# Side-chain replacements in a minibinder against a nematode interleukin-17

A phenylalanine stands out on one strand of this target, an aromatic ring among valines, serines, a methionine and several charged side chains. The protein is interleukin-17 from Strongyloidea, possibly just one domain of it, and the binder is a 63-residue miniprotein. All structures and binding effects here are computed rather than measured, and they may be mistaken.

Target sequence: MRFLNLLAILLLHWQQFLCSAKIHRQRHLHKPHRLCTEPPTLRDDLAAWMRESLEGIGGEVDEDWTPPSSEPAICSKSPRAEGDTTVMQRAMCPWESRVSFDETREPKMISEAVCLCRRSRGATGAFCLPIKREVPVLRRVSCDTETGHWRYERASLSITVGCHSVLPRTQRATSLSRHYRKHSDDAV

Starting binder: MDFDFKLLGPFKNITDEKREEIQEKIKEEYKDELSEKELAVFEELRKRYPYHIIKPVKKDDYQ

Structure prediction before any mutation:
């Protein structure tokens, strides 16, 4: 077998060309931190974190929630149950769904409920409070310059999952019970 | 990002043509305020939620 034939020379050049191009492209694509890409394990890492976490089970009412300074028009309208009304038009504590996007977090898109009204509609004397739960997320922390992939670490995020009509507590009102004083006793 | 996205609906009786008309009107209204990334998210949400209307909302509108 002759090692100097034209085909062998061409194959050696082709392989050296591919190796050189591959090496140069990876080194040329040595990425500054703003050009990092997502690691291929990202979804599996989140799934593992979710399996190890119980934080997404159950919800807690956020009694410290402060409503927005202005309320949408639906809050001043009586609930309607006529014909073609939507569930939110009938709701005592209407809410809307919002999707937030955060490219530094996995999942990047998270849907939440947003309470629209401070008080329950229909003159019930009840308040509207969000129900929150902690959900596991991954947060971006740095760019790994050797792999060109973002590094993530485990975290929790509090999301609103609903909005409920709740009565004020019947426990004794104390000077430390600012919840009642903020909502019921403020003259202004 | 300065915007979140409100999901209106679902609207089970909306036709595809009417929904697209509304979504393009909303897109035109916000095109000068949305970044390229925010616009890409808007379009992704339009695909993901075919029976909803997607509307941009500033994050600080409900502090």
């Amino acid at each position: 077998m002759r090692f100097l034939n034209l085909l062998a020379i061409l194959l050696l050049h082709w392989q050296q060309f591919l190796c050189s191009a591959k090496i140069h492209r990876q080194r040329h694509l040595h990425k500054p931190h703003r050009l990092c890409t997502e690691p291929p394990t990202l979804r599996d890492d989140l799934a593992a974190w979710m399996r190890e976490s119980l934080e997404g089970i159950g919800g807690e009412v956020d009694e410290d929630w402060t409503p927005p300074s202005s309320e949408p028009a639906i809050c001043s309208k009586s609930p309607r149950a006529e014909g073609d009304t939507t569930v939110m038009q009938r709701a005592m504590c209407p809410w809307e769904s919002r999707v937030s996007f955060d490219e530094t977090r996995e999942p990047k898109m998270i849907s939440e409920a947003v309470c629209l009204c401070r008080r329950s509609r229909g003159a019930t004397g009840a308040f509207c409070l969000p129900i929150k739960r902690e959900v596991p997320v991954l947060r971006r922390v740095s760019c790994d310059t050797e792999t060109g992939h973002w590094r993530y670490e485990r975290a929790s995020l509090s999301i609103t999952v609903g909005c409920h009509s709740v009565l004020p507590r019947t426990q004794r009102a104390t000077s430390l019970s600012r919840h009642y004083r903020k909502h019921s006793d403020d003259a202004v | 990002m300065d915007f979140d996205f409100k999901l209106l609906g679902p609207f089970k009786n909306i036709t595809d043509e009417k929904r697209e008309e509304i979504q393009e009107k909303i897109k035109e209204e916000y095109k000068d305020e949305l970044s390229e990334k925010e616009l890409a998210v808007f379009e992704e949400l339009r695909k993901r939620y075919p029976y909803h209307i997607i509307k941009p909302v500033k994050k600080d509108d409900y502090q």

That ring is target Phe101. At the outset, the binder's first strand runs alongside it, with backbone hydrogen bonds from Phe5 to target Val99 and from Leu7 to target Ser97. Binder Lys6 forms a salt bridge with target Glu96. The binder's second helix lays Val41, Glu44 and Leu45 over a patch made of target Val99, Phe101 and Met109, while its Lys37 pairs with target Glu103.

Each round makes replacements in the binder and compares the variant with the working design, the best one so far.

## Round 1

With Asp4→Tyr in place, predicted binding is weaker than for the working design. Asp4, on the first strand, rests against target Ser100, whereas the tyrosine variant has no reliable placement on the target. A large ring may suit this small polar neighbour poorly. Asp4 stays.

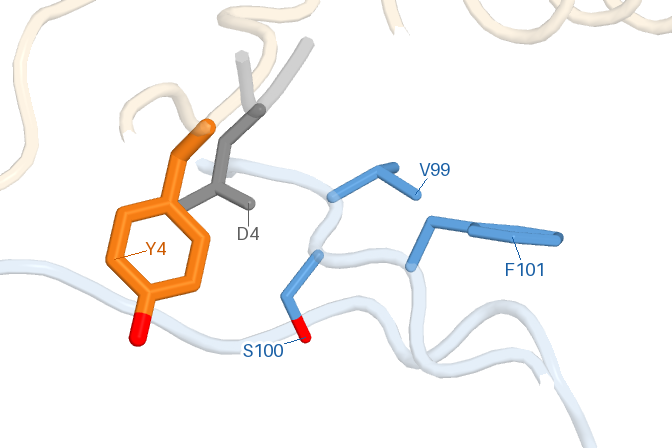
Asp4→Tyr beside target Val99, Ser100 and Phe101, with the old side chain gray, the new one orange and target residues blue. Each close-up shows one of several predicted models, with close polar atoms joined by dashes; the text counts only contacts that most of the models share.

## Round 2

The interaction made by the Phe5→Tyr, Val41→His and Lys55→Ile variant is predicted to lose much of its strength. Beforehand, Phe5 pairs with the target strand, Val41 touches target Phe101 and Met109, and Lys55, on the second strand, has no lasting partner. Afterwards the complex cannot be modelled with confidence, so the responsible replacement is unclear. All three are dropped.

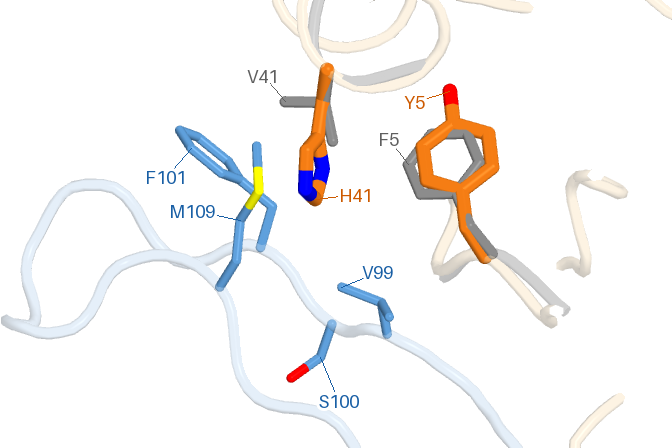
Phe5→Tyr and Val41→His, overlaid on the earlier pose, near target Val99, Phe101 and Met109.

## Round 3

Given Val41→Met, the variant is expected to fall short of the working design in binding. Valine sits against target Phe101 and Met109, but with methionine the docking becomes uncertain. Both side chains are hydrophobic, so that property alone does not appear sufficient at this helix position. Val41 remains.

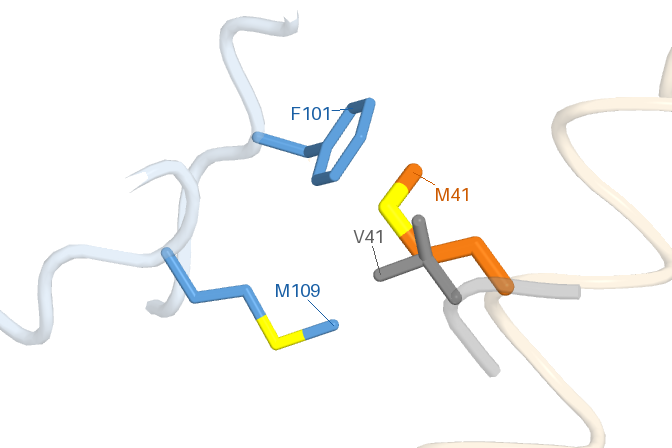
Val41→Met next to target Phe101 and Met109.

## Round 4

Following Phe5→Tyr, Lys37→Leu and Val41→His, predicted binding is enhanced. Tyr5 keeps the backbone bond to target Val99 and adds contact with Phe101. Leu37 gives up the salt bridge but still lies against target Glu103. His41 lets go of target Met109, stays on Phe101 and hydrogen-bonds to Glu103, a plausible job for a ring that is both flat and polar.

Elsewhere, binder Leu45 reaches target Phe101 and binder Arg48 reaches Met109, while Met1 and Glu44 lose their packing on those respective residues. Binder Lys6 now lies near the like charge of target Arg98.

Tyr5 and His41 also appear in round 2, so the different result involves gaining Leu37, keeping Lys55, or both. This variant becomes the working design.

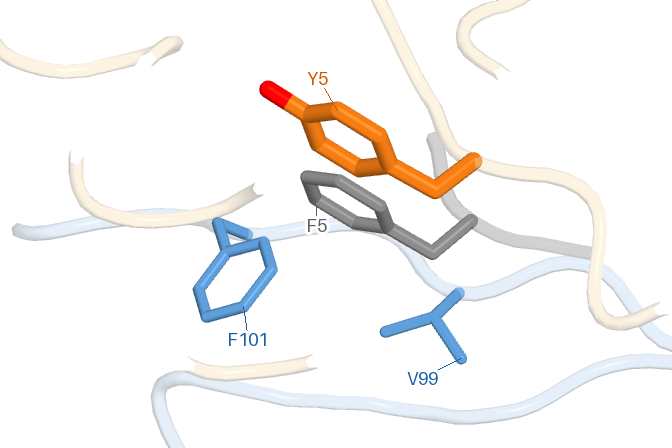
Phe5→Tyr alongside target Val99 and Phe101.

## Round 5

For His41→Tyr, Glu44→Leu and Arg48→Gln, computed binding is much lower. All three lie on the second helix, where His41 bonds to target Glu103, Glu44 grazes Phe101 and Arg48 leans on Met109. No dependable complex emerges for the variant. Changing so much of one helix face may spoil its fit, and the set is discarded.

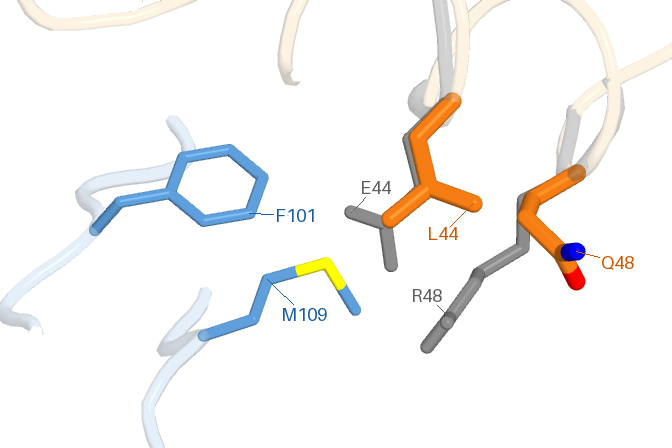
Arg48→Gln and Glu44→Leu, overlaid on the earlier pose, with target Phe101 and Met109.

## Round 6

With Ile14→Leu in place, modelled binding is about the same as for the working design. Neither side chain makes lasting contact with the target from this loop, which fits a neutral exchange between similar residues. Ile14 is retained.

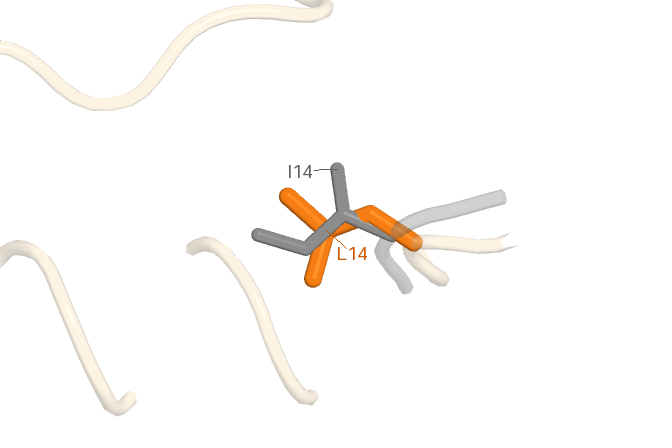
Ile14→Leu, with no target residue close enough to be drawn.

## Round 7

The interaction made by the Leu7→Ile, Glu44→Met and Gln63→Asp variant is predicted to weaken sharply. Leu7 bonds to the backbone of target Ser97 and packs against Ser97 and Val99. Glu44 only grazes the target, as does the terminal Gln63 at the Thr66–Pro68 loop. The variant's position is unresolved. Isoleucine's branch near the backbone could disturb the strand's fit, but it is not tested alone. Nothing is kept.

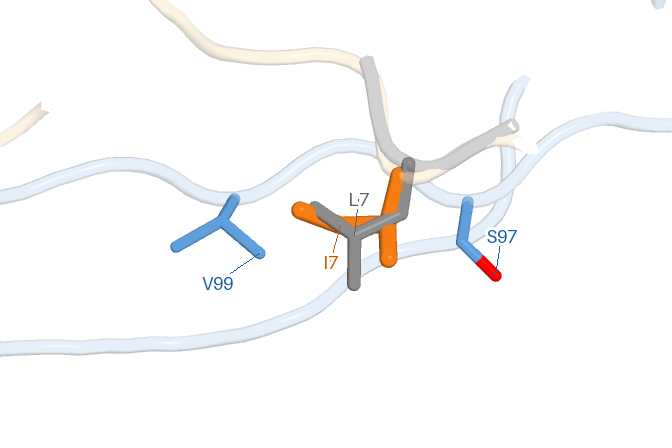
Leu7→Ile, overlaid on the earlier pose, beside target Ser97 and Val99.

## Round 8

Given Glu44→Ile, the variant is expected to bind less well than the working design. Glutamate brushes target Phe101, while isoleucine finds no steady partner and the binder shifts on the target. Binder Lys6 moves away from target Arg98, yet that relief brings no net gain. A hydrophobic residue beside a hydrophobic patch is evidently no guarantee of packing. Glu44 stays.

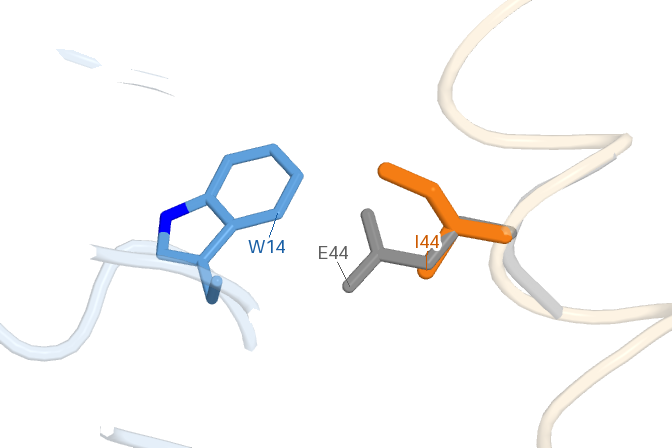
Glu44→Ile near target Trp14, with the old binder overlaid on the new pose.

## Round 9

Following Lys6→Pro, His41→Tyr and Gln63→Arg, predicted binding is greatly reduced. The replacements remove the lysine that pairs with target Glu96, the histidine that bonds to Glu103, and a glutamine with only glancing contact. No trustworthy arrangement remains. Proline generally disrupts strands, and Tyr41 also features in the loss of round 5, so either could contribute. The working design is unchanged.

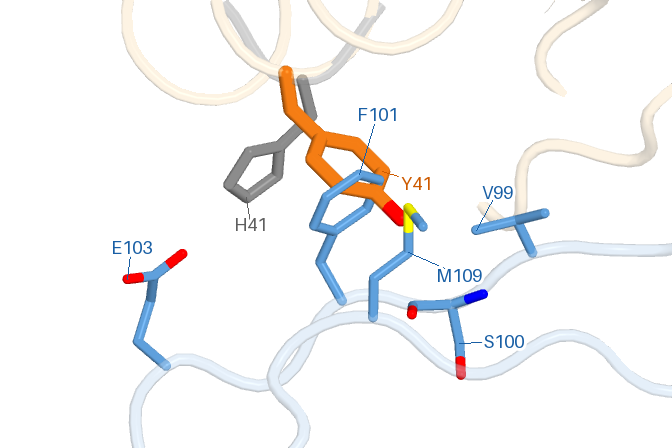
His41→Tyr, overlaid on the earlier pose, among target Val99, Phe101, Glu103 and Met109.

## Round 10

For Leu37→Phe, computed binding is lower. Leucine rests against target Glu103, and phenylalanine loses that contact without finding another. The rigid ring may be unable to settle where the more adaptable lysine and leucine both reach. Leu37 is kept.

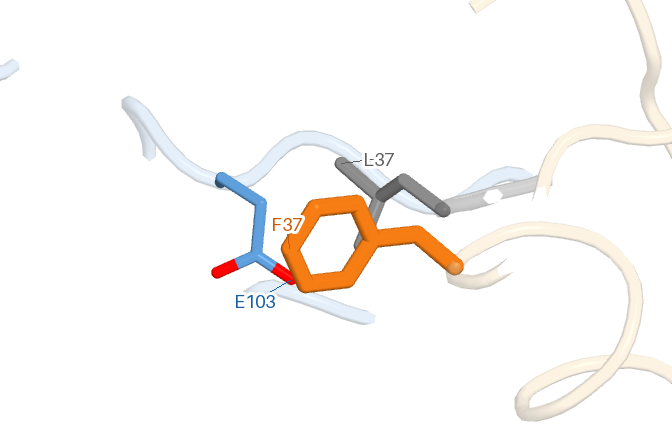
Leu37→Phe near target Glu103.

## Round 11

With Leu45→Ala in place, predicted binding is stronger than for the working design. Leucine touches target Val99 and Phe101, while alanine touches only Phe101. However, binder Glu44 now packs against Phe101, binder Tyr49 gains Val99, and Lys6 is no longer close to target Arg98. The small side chain probably lets the helix seat itself better, bringing its neighbours into play. Ala45 joins the working design.

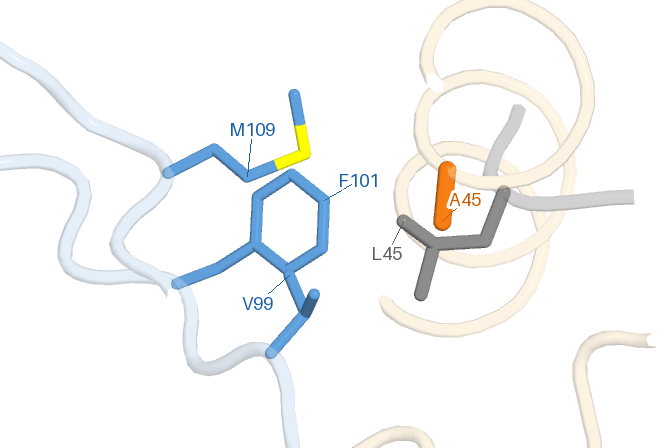
Leu45→Ala facing target Val99, Phe101 and Met109.

## Round 12

The interaction made by the Ala45→Ile, Lys58→Asn and Asp61→Leu variant is predicted to be far weaker. Ile45 reaches target Val99 and Met109 as well as Phe101, but binder Tyr5 loses its hold on Phe101. Positions 58 and 61 give up faint contacts with target Arg98 and Pro68. Crowding at position 45 would agree with round 11, although the other replacements may share the blame. None is adopted.

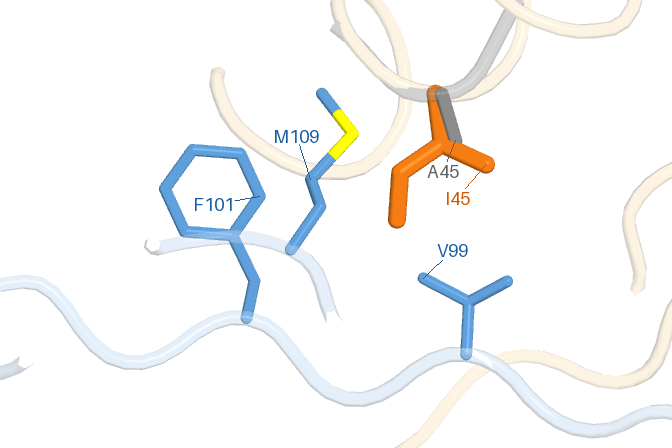
Ala45→Ile against target Val99, Phe101 and Met109.

## Round 13

Given Met1→Tyr, Val57→Trp and Tyr62→Asp, the variant is expected to trail the working design in binding. Tyr1 trades a light touch on target Phe101 for packing on Glu103, and Trp57 lies against target Arg98 as valine does. Tyr62 also rests on Arg98 in the working design, but Asp62 has no steady contact, and binder Lys6 again approaches Arg98. The lost ring and the repulsion may outweigh the new packing. The variant is set aside.

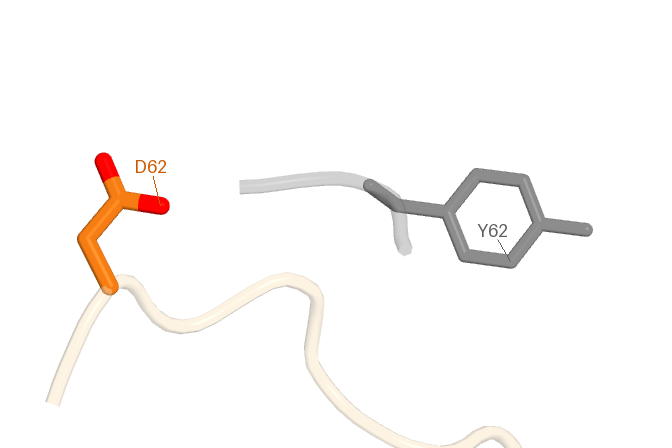
Tyr62→Asp, with the old binder overlaid on the new pose and no target residue close enough to be drawn.

## Round 14

Following Met1→His, Glu44→Lys and Val57→Tyr, modelled binding is reduced by a wide margin. His1 merely skims the target, Lys44 keeps glutamate's contacts with target Phe101 and Met109, and Tyr57 adds a hydrogen bond to Arg98. These contacts do not explain the loss. Reversing the charge at position 44, one turn from binder Arg48, is a possible but unproven cause. All three are rejected.

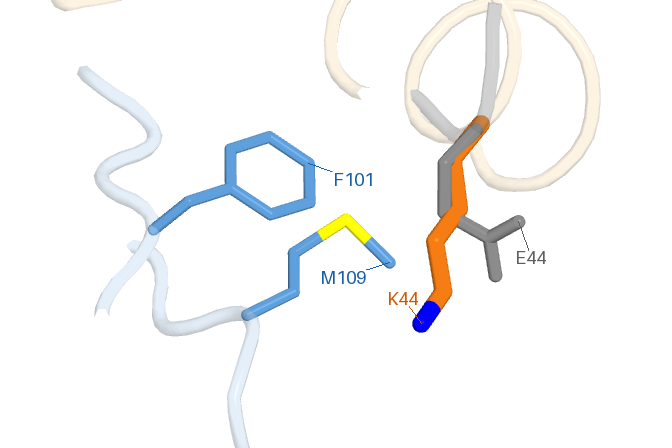
Glu44→Lys beside target Phe101 and Met109.

## Round 15

For Tyr5→Leu, His41→Glu and Ala45→Leu, predicted binding is far lower. All three original residues touch target Phe101, and the variant has no convincing docked position. It removes two rings from that cluster and restores the leucine that round 11 improves upon. Glu41 would also be likely to repel target Glu103, where histidine offers a hydrogen bond. The working design stands.

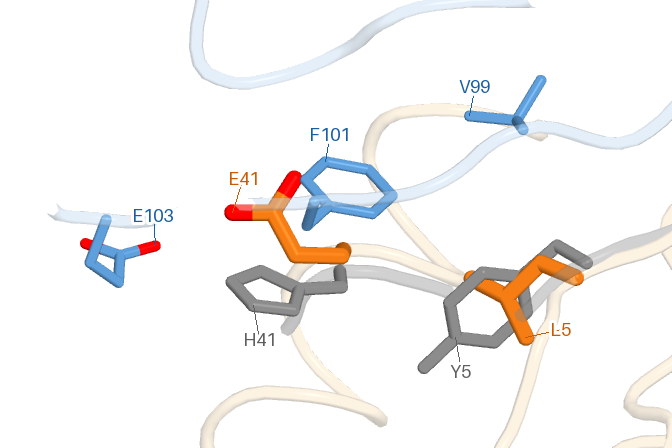
Tyr5→Leu and His41→Glu, overlaid on the earlier pose, with target Val99, Phe101 and Glu103.

## Round 16

With Phe3→Tyr, Lys6→Arg and Phe11→Gln in place, computed binding is stronger than for the working design. Arg6 preserves lysine's packing and salt bridge with target Glu96. Position 3, on the first strand, and position 11, in a loop, lack steady target contact before and after. Arginine may pair better with the carboxylate, or the more polar residues may suit the binder's own surface, but the contacts cannot say which. All three carry forward.

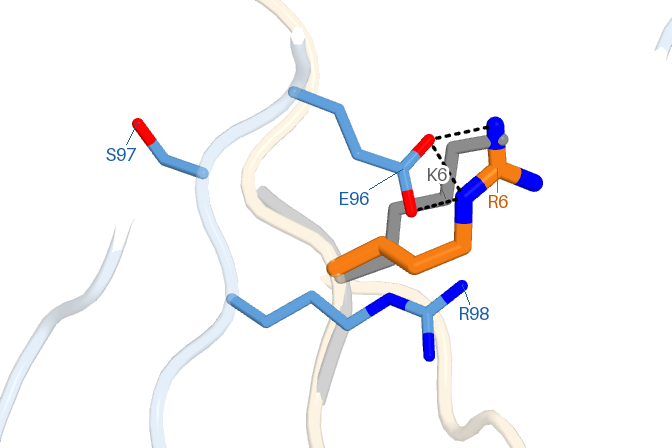
Lys6→Arg near target Glu96, Ser97 and Arg98.

## Round 17

The interaction made by the Tyr49→Leu variant is predicted to lose a great deal of strength. Tyrosine, in the loop after the second helix, covers target Val99. Leucine contacts target Met109 instead, and binder Glu44 loses its own contact with Met109. The ring's reach seems important, perhaps because Ala45 no longer covers Val99 as Leu45 once did. Tyr49 stays.

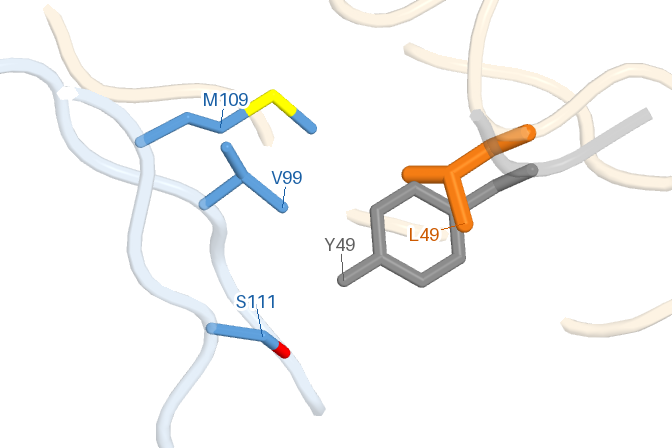
Tyr49→Leu among target Val99, Met109 and Ser111.

## Round 18

Given Arg6→Tyr, Arg48→Met and Tyr62→Met, the variant is expected to fall far short of the working design in binding. Tyr6 lies against target Glu96 and Arg98 but cannot form the salt bridge. Met48 stays on target Met109, while Glu44 slips off it, and position 62 moves from target Pro68 to Val114. A new salt bridge between binder Asp4 and target Arg98 does not rescue the variant. Losing the Glu96 pairing is a plausible contributor, and the set is dropped.

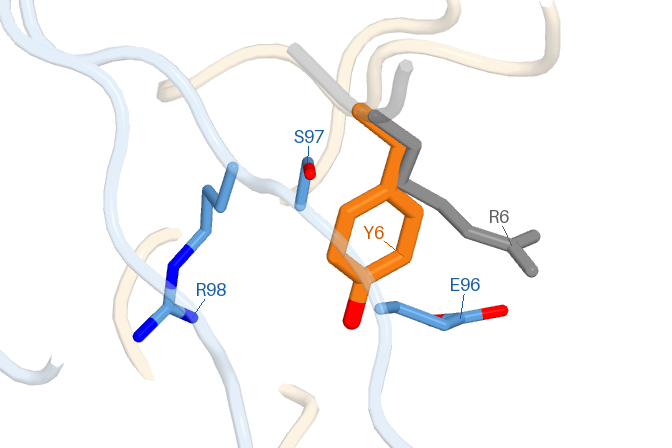
Arg6→Tyr beside target Glu96, Ser97 and Arg98.

## The resulting design

The best design overall is the one from round 16. It carries Phe3→Tyr, Phe5→Tyr, Lys6→Arg, Phe11→Gln, Lys37→Leu, Val41→His and Leu45→Ala. Its interface is modelled with confidence, and it is predicted to bind far better than the starting binder.

Final binder: MDYDYRLLGPQKNITDEKREEIQEKIKEEYKDELSELELAHFEEARKRYPYHIIKPVKKDDYQ

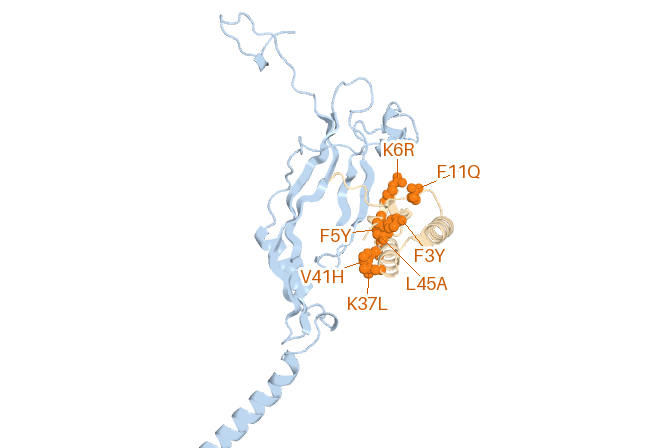
The whole final complex, with the target pale blue, the binder pale orange and side chains that differ from the start as orange spheres.

## What the target wants

The predictions favor a binder strand paired with target Ser97 and Val99 through the backbones of positions 7 and 5. Along that strand, they prefer aspartate to tyrosine at 4 and support a positive side chain at 6, facing target Glu96.

Around target Phe101, they favor shared coverage by binder Tyr5, His41, Glu44 and Ala45, with the histidine also bonding to target Glu103 and Leu37 resting beside it. Binder Tyr49 covers target Val99 and Arg48 lies on Met109, while Val57 and Tyr62 meet target Arg98 and Pro68. Single replacements give the clearest support for a small residue at 45 and tyrosine at 49. Tyr5, Arg6, Leu37 and His41 arrive in groups, so their individual contributions are less certain.

The predictions disfavor phenylalanine at 37, methionine at 41, isoleucine at 44 and leucine at 45 or 49. Grouped replacements also caution against proline in the pairing strand, an acid facing Glu103, and losing the charge at 6. Extra bulk or extra contacts do not reliably help here, and the models favor side chains that leave their neighbours room to reach the target.